# A minibinder against a Bacteroidota polyketide cyclase

The target is a Bacteroidota protein annotated as polyketide cyclase / dehydrase and lipid transport.

Target sequence: MKIEKEITINKNIESAWKVLGHEFTDVYKWASAVNHSEGKGNGFNGATCSERGCNIAGMGKTNEKLIEFSNDKHLLSYIVPEGMPSMIKRATNTWQLTSFGADKAKLNMVMNFTFGGIMGTIMQPMMKMIMSKMGNQMVEEFKYYVENGEAHPRKIKAMKKHKHA

Starting binder: SLAEILKKTDDKKIQKATGKQFAKENNDEDYAKRFSKFVDSPLFTDELLEFVKKLVIFHDFLNNT

Modelled complex:
């Protein structure tokens, strides 16, 4: 199961990469679904960590292991080795920025899920709809944060709900 | 225990309704039937029940933020 999202960012690629790559462990500051995040382990290829722990609204804690990081390509990829049910054999997410001149960049996000058995076939439509909606919201919230230096209204609302819950 | 059986039955009823809602959102009536049969099958383990419950909570979060 593959989910692809693309969005144009009205900022130069290095401003976007600062948030995506250099501040990888600070995803909780802009993603409405991420209540907390922190980095772990020794970085590689210019990354500040090898793993990122996240607390996801409604889903609980996850751990994400970086499998690719490149400042030159403005690309990172990670695998989710824990927190997935046994029917999900592999879950990866890849983010890449490409330049569209001095003041614009394009973000591509690709989620890949590998399901095992007949149960994977029945669960895939539900997973695809939910993860596609999350993917849309994440790329919009990233764009908003990079362009405005402020969290998206959905993130502000999510923080108020989490604080009061 | 009887209390555990009754609670598990209520959870399955809720998950069948969840399958109907997702089928409507994707214009796929056949999915509601396939998901309901899946929920009633022995392949719908307690692990999957708990995961579907988390997915529903997450879906509601995404719709309401």

All structures and binding outcomes here are computed predictions, with no measured affinities behind them.

## Helix 4 and the neighboring helix 3

Round 1 made two swaps in binder helix 4, L48F and F61H. L48 had touched target M87, and F61 target S32, A33, A57 and A158. Predicted affinity was higher, and this became the working design. F48 also reached target M119, I122 and M123, while H61 hydrogen-bonded to the target S32 backbone. Either the wider nonpolar contact or the new bond could have helped.

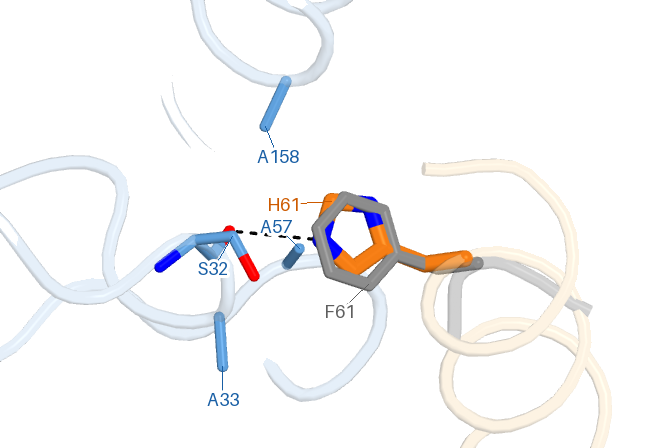
F61H beside target S32, A33, A57 and A158, with the old side chain gray, the new one orange and target residues blue. Each close-up shows one of several predicted models, with close polar atoms joined by dashes; the text follows the consensus of the predictions, so the two can differ.

Round 2 combined Y31E, L43M and F48H. Y31 in helix 3 had bonded to the target I122 backbone and touched P125, loop residue L43 had met target I118, and F48 its methionine-rich patch. The predicted effect was strongly negative. E31 lost the bond and H48 kept only target M87 and M119, suggesting that polar groups suited this greasy surface poorly.

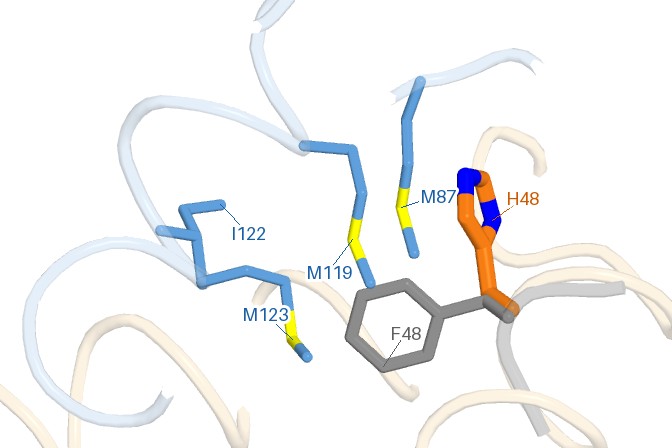
F48H with target M87, M119, I122 and M123.

Round 3 paired F48L with F51W, one turn along helix 4, where F51 had lain against target M59, P85, I88, M123 and M127. The pair was computed to be unfavorable. L48 retained only target M87, and W51 traded M123 for M87. Thinner coverage around target M123 may have been the cost.

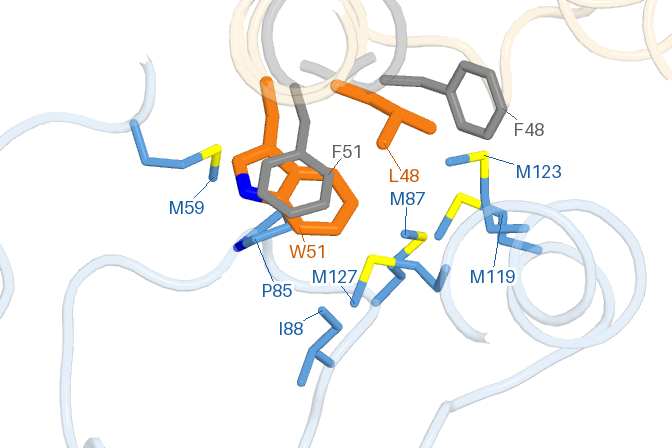
F51W and F48L among target M59, P85, M87, M119 and M123.

In round 4 came R34F and E47S. R34 had only grazed target I122, whereas E47 had touched target P85 and hydrogen-bonded to the S86 side chain and backbone. Predicted affinity was much lower. F34 settled against target I122, but S47 made no lasting contact, probably being too short to reach the loop.

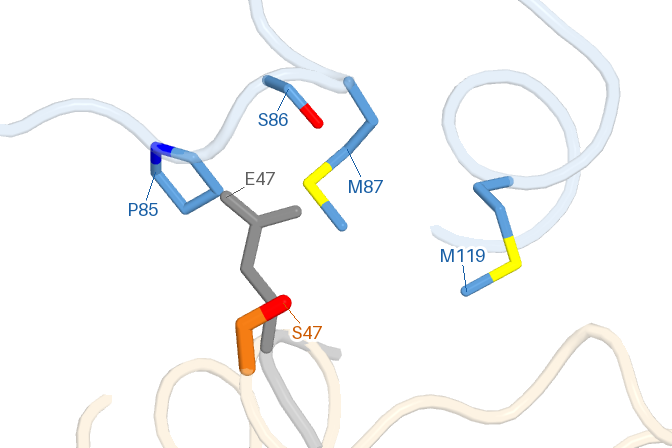
E47S near target P85, S86, M87 and M119.

## Helix 4, the tail and their helix 3 neighbors

Round 5 introduced V52L, F58M and T65N. V52 had touched target M123 and M126, and terminal T65 target A158. F58 had nestled among target A33, I56, M59, I130, M131 and M134. The predicted effect was negative. N65 gained a bond to target S32, but L52 lost M123 and M58 lost A33 and I56. A flexible methionine may have filled this pocket less well than a ring.

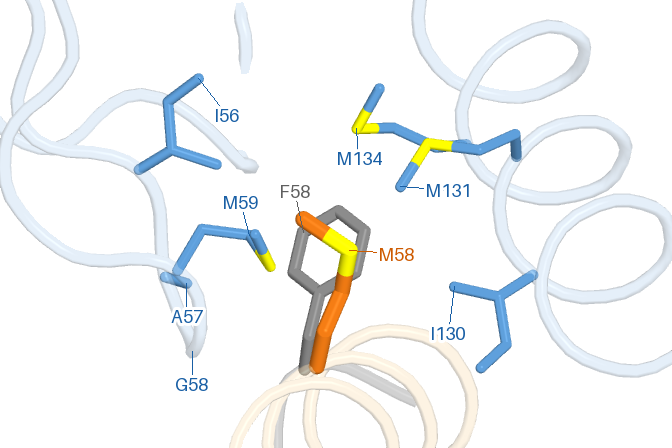
F58M among target I56, M59, I130, M131 and M134.

Round 6 tried Y31L, F51V and L55W. Y31 had supplied its backbone bond, F51 had covered target M59, P85 and nearby residues, and L55 had met target M59, M126, M127 and I130. This was computed to be highly unfavorable. The binder could not be placed reliably, so no contacts explained the result.

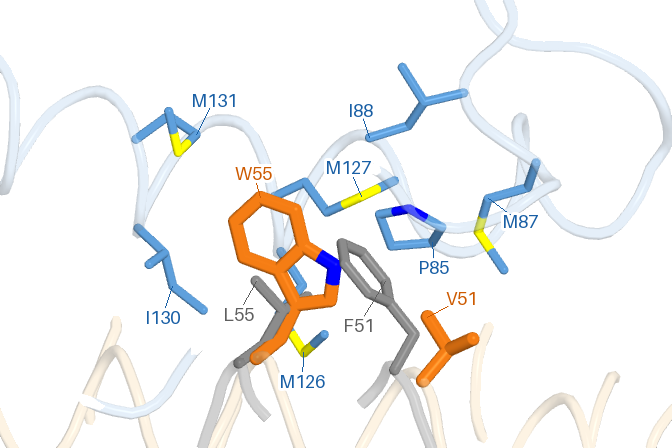
L55W and F51V near target P85, M87, M126, M127 and I130.

Round 7 brought F35S, V52A and T65E. F35 in helix 3 had rested against target I122 and M126, V52 against M123 and M126, and T65 against A158. Predicted affinity was lower. The new side chains merely brushed target I122, M123 and K161, respectively. Shrinking two hydrophobic residues probably left the target's helical surface less covered.

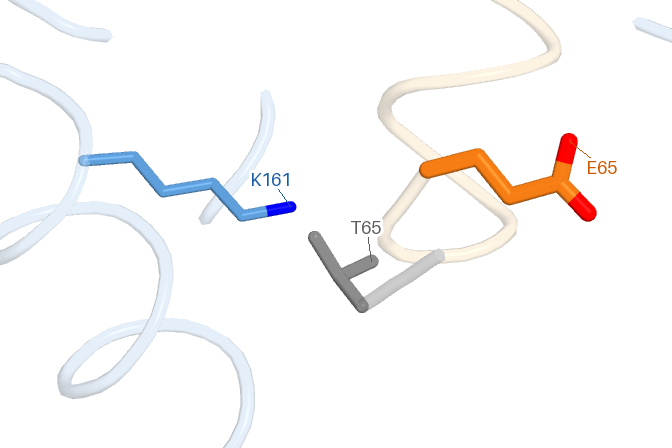
T65E near target K161, with the old binder laid onto the new pose.

Round 8 combined F58S, H59I and L62F. F58 had filled its pocket and H59 had touched target I130. L62 had met target K133, M134 and Q137, bonding to the last through its backbone. The predicted effect was sharply negative. No dependable binding pose emerged. Emptying the pocket was a plausible cause, though the swaps were not separated.

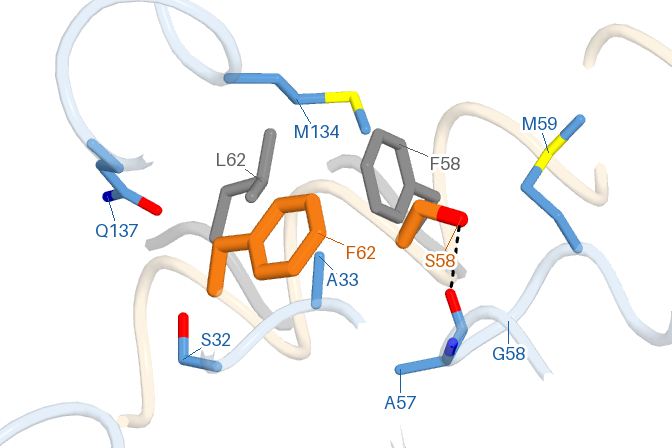
F58S and L62F near target S32, A33, M59, M134 and Q137.

## Helix 2 and the contacts along helix 4

Round 9 paired F22R with F58E. F22 in helix 2 had lain across target M126, M129 and I130, and F58 in its nonpolar pocket. Predicted affinity was far lower, and the binder's placement was uncertain. Burying charges where aromatic rings had sat would be expected to cost heavily.

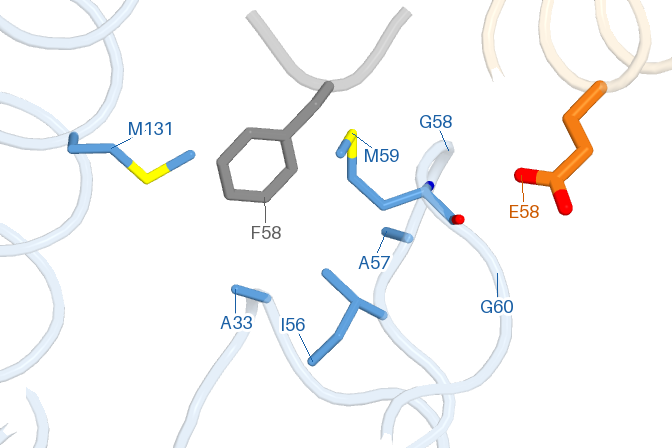
F58E near target A33, I56, M59 and M131, with the variant laid onto the earlier design's pose.

Round 10 made E25S and E47D. E25 had touched target M129, and E47 had held the target P85–S86 loop. The swaps were computed to be unfavorable. S25 fell out of contact, and D47 still bonded to target S86 but lost the backbone bond and P85. As with serine earlier, reach seemed to matter at binder position 47.

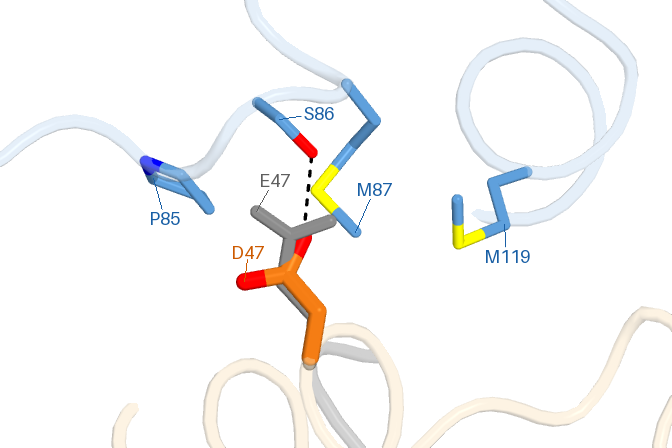
E47D beside target P85, S86, M87 and M119.

In round 11, F48L came with N63T. F48 had spanned target M87, M119, I122 and M123, and N63 had bonded to target K133. The predicted effect was negative. T63 preserved that bond, while L48 lost target I122 and binder F38 and L43 slipped off target I118. Looser packing there may have been responsible.

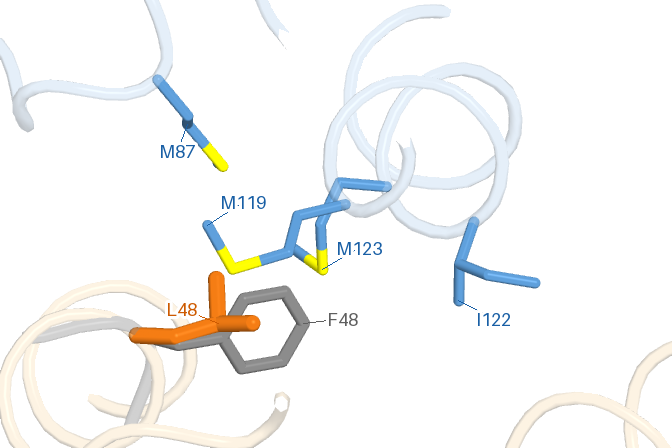
F48L against target M87, M119, I122 and M123.

Round 12 introduced L43K, F48P and H61F. L43 had touched target I118, F48 the patch around M119, and H61 had bonded to the target S32 backbone. Predicted affinity was much lower. K43 hardly reached target I118, P48 kept only M119, and F61 regained its original contacts without the bond. Proline may also have distorted helix 4.

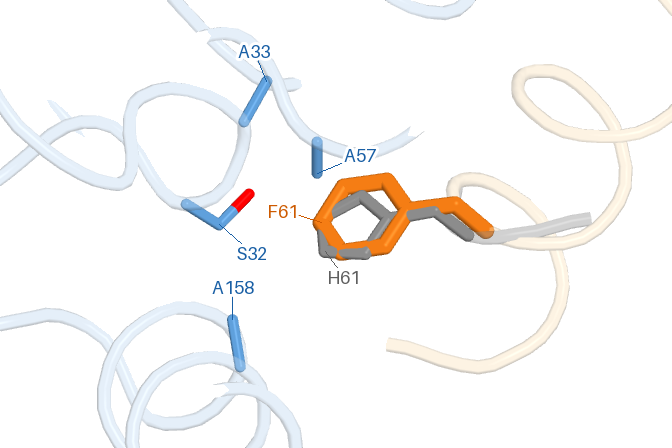
H61F beside target S32, A33, A57 and A158.

## Helix 3 and the middle of helix 4

Round 13 paired F38D with L55W. F38 had covered target I118, M119 and I122, and L55 the surface around target M126 and I130. The predicted effect was strongly negative, with no trustworthy pose. A charge against nonpolar residues, crowding by tryptophan, or both could have been responsible.

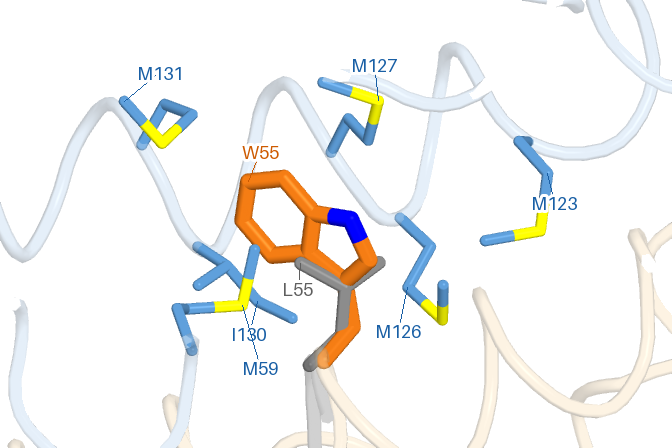
L55W among target M59, M123, M126, M127 and I130.

Round 14 tried Y31H and F51E. Y31 had bonded to the target I122 backbone, and F51 had sat among target M59, P85, I88, M123 and M127. The pair was computed to be very unfavorable. The complex could not be modelled with confidence, but those nonpolar neighbors would presumably offer glutamate little in return for shedding its water.

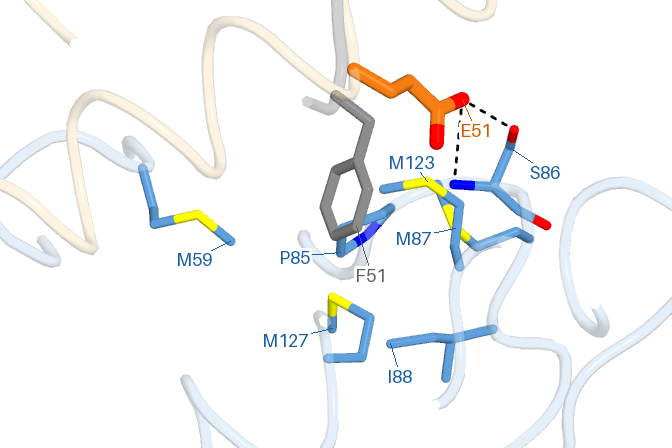
F51E near target M59, P85, I88, M123 and M127.

Round 15 stayed in helix 3 with Y31L and R34K. Y31 had touched target P125 and bonded to I122, which R34 had only skimmed. Predicted affinity was far lower. K34 behaved much like arginine, and L31 kept target P125 but lost the bond. This pointed to the tyrosine, probably its hydroxyl, as important.

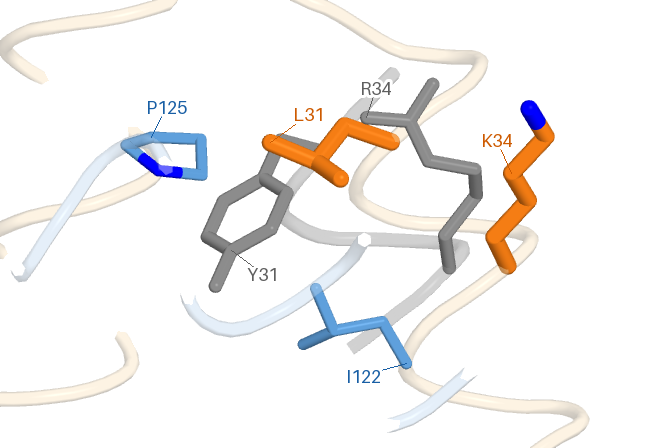
Y31L and R34K by target I122 and P125, with the old binder laid onto the new pose.

## The loop after helix 2, and helix 4

Round 16 combined N27L, F48L and F51W. Loop residue N27 had made no consistent target contact, while F48 and F51 had together covered target M59, P85, M87 and the M119–M127 stretch. The predicted effect was positive, and this became the working design. L27 lay against target M126 and M129, and binder Y31 also gained M126. L48 met target M87 and M119, and W51 met M59 and P85. Round 3 had differed only in lacking N27L, so that swap made the difference, probably by covering exposed methionines.

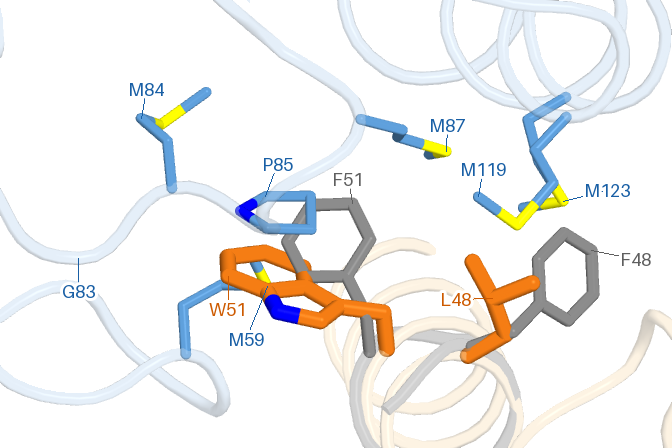
F51W and F48L among target M59, P85, M87, M119 and M123.

Round 17 made L48P and L55W. L48 had touched target M87 and M119, and L55 target M126 and I130. Predicted affinity was much lower. W55 added target M59, P85, M123 and M127, but P48 lost M87, binder L27 lost target M126, and binder Y31 lost its packing against target I122. A bulky ring or a kinked helix may have unseated these neighbors.

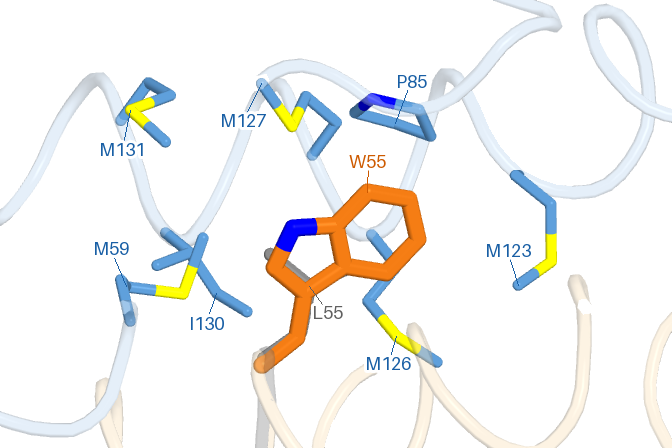
L55W against target M59, P85, M123, M126, M127 and I130.

Round 18 introduced L55R, I57L and F58H. L55 had met target M126 and I130, I57 target G58, and F58 its usual pocket. The swaps were computed to be highly unfavorable, and no reliable pose was found. Polar side chains at two greasy sites were the likeliest explanation.

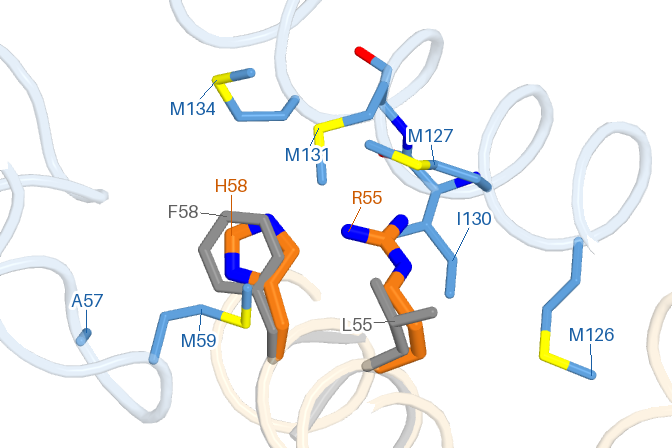
F58H and L55R near target M59, M126, I130, M131 and M134, with the variant laid onto the earlier design's pose.

## What this target wants from a binder

The best design came from round 16, with a confidently modelled interface and much higher predicted affinity than the start. It carried N27L, F51W and F61H, with position 48 back at leucine.

Final binder: SLAEILKKTDDKKIQKATGKQFAKENLDEDYAKRFSKFVDSPLFTDELLEWVKKLVIFHDHLNNT

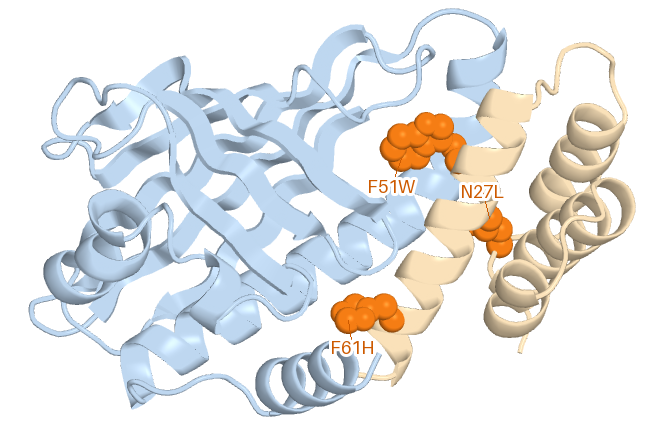
The whole final complex, with the target pale blue, the binder pale orange and side chains that differ from the start as orange spheres.

The predictions favor broad hydrophobic coverage of the target's methionine-rich face. On the binder, that means phenylalanine at 58 for the pocket, aromatics at 22, 35, 38 and 51, leucine or phenylalanine at 48, and moderate aliphatic side chains at 52 and 55. Leucine at 27, over target M126 and M129, has the clearest individual support. W51 was not shown to help by itself.

Around that core, the predictions favor polar groups that reach specific partners: binder Y31 to the target I122 backbone, E47 to target S86 and, less certainly, H61 to the target S32 backbone. They disfavor charged or much smaller residues in the core, a shorter side chain at 47, proline at 48 and tryptophan at 55, although each was tried only alongside other swaps.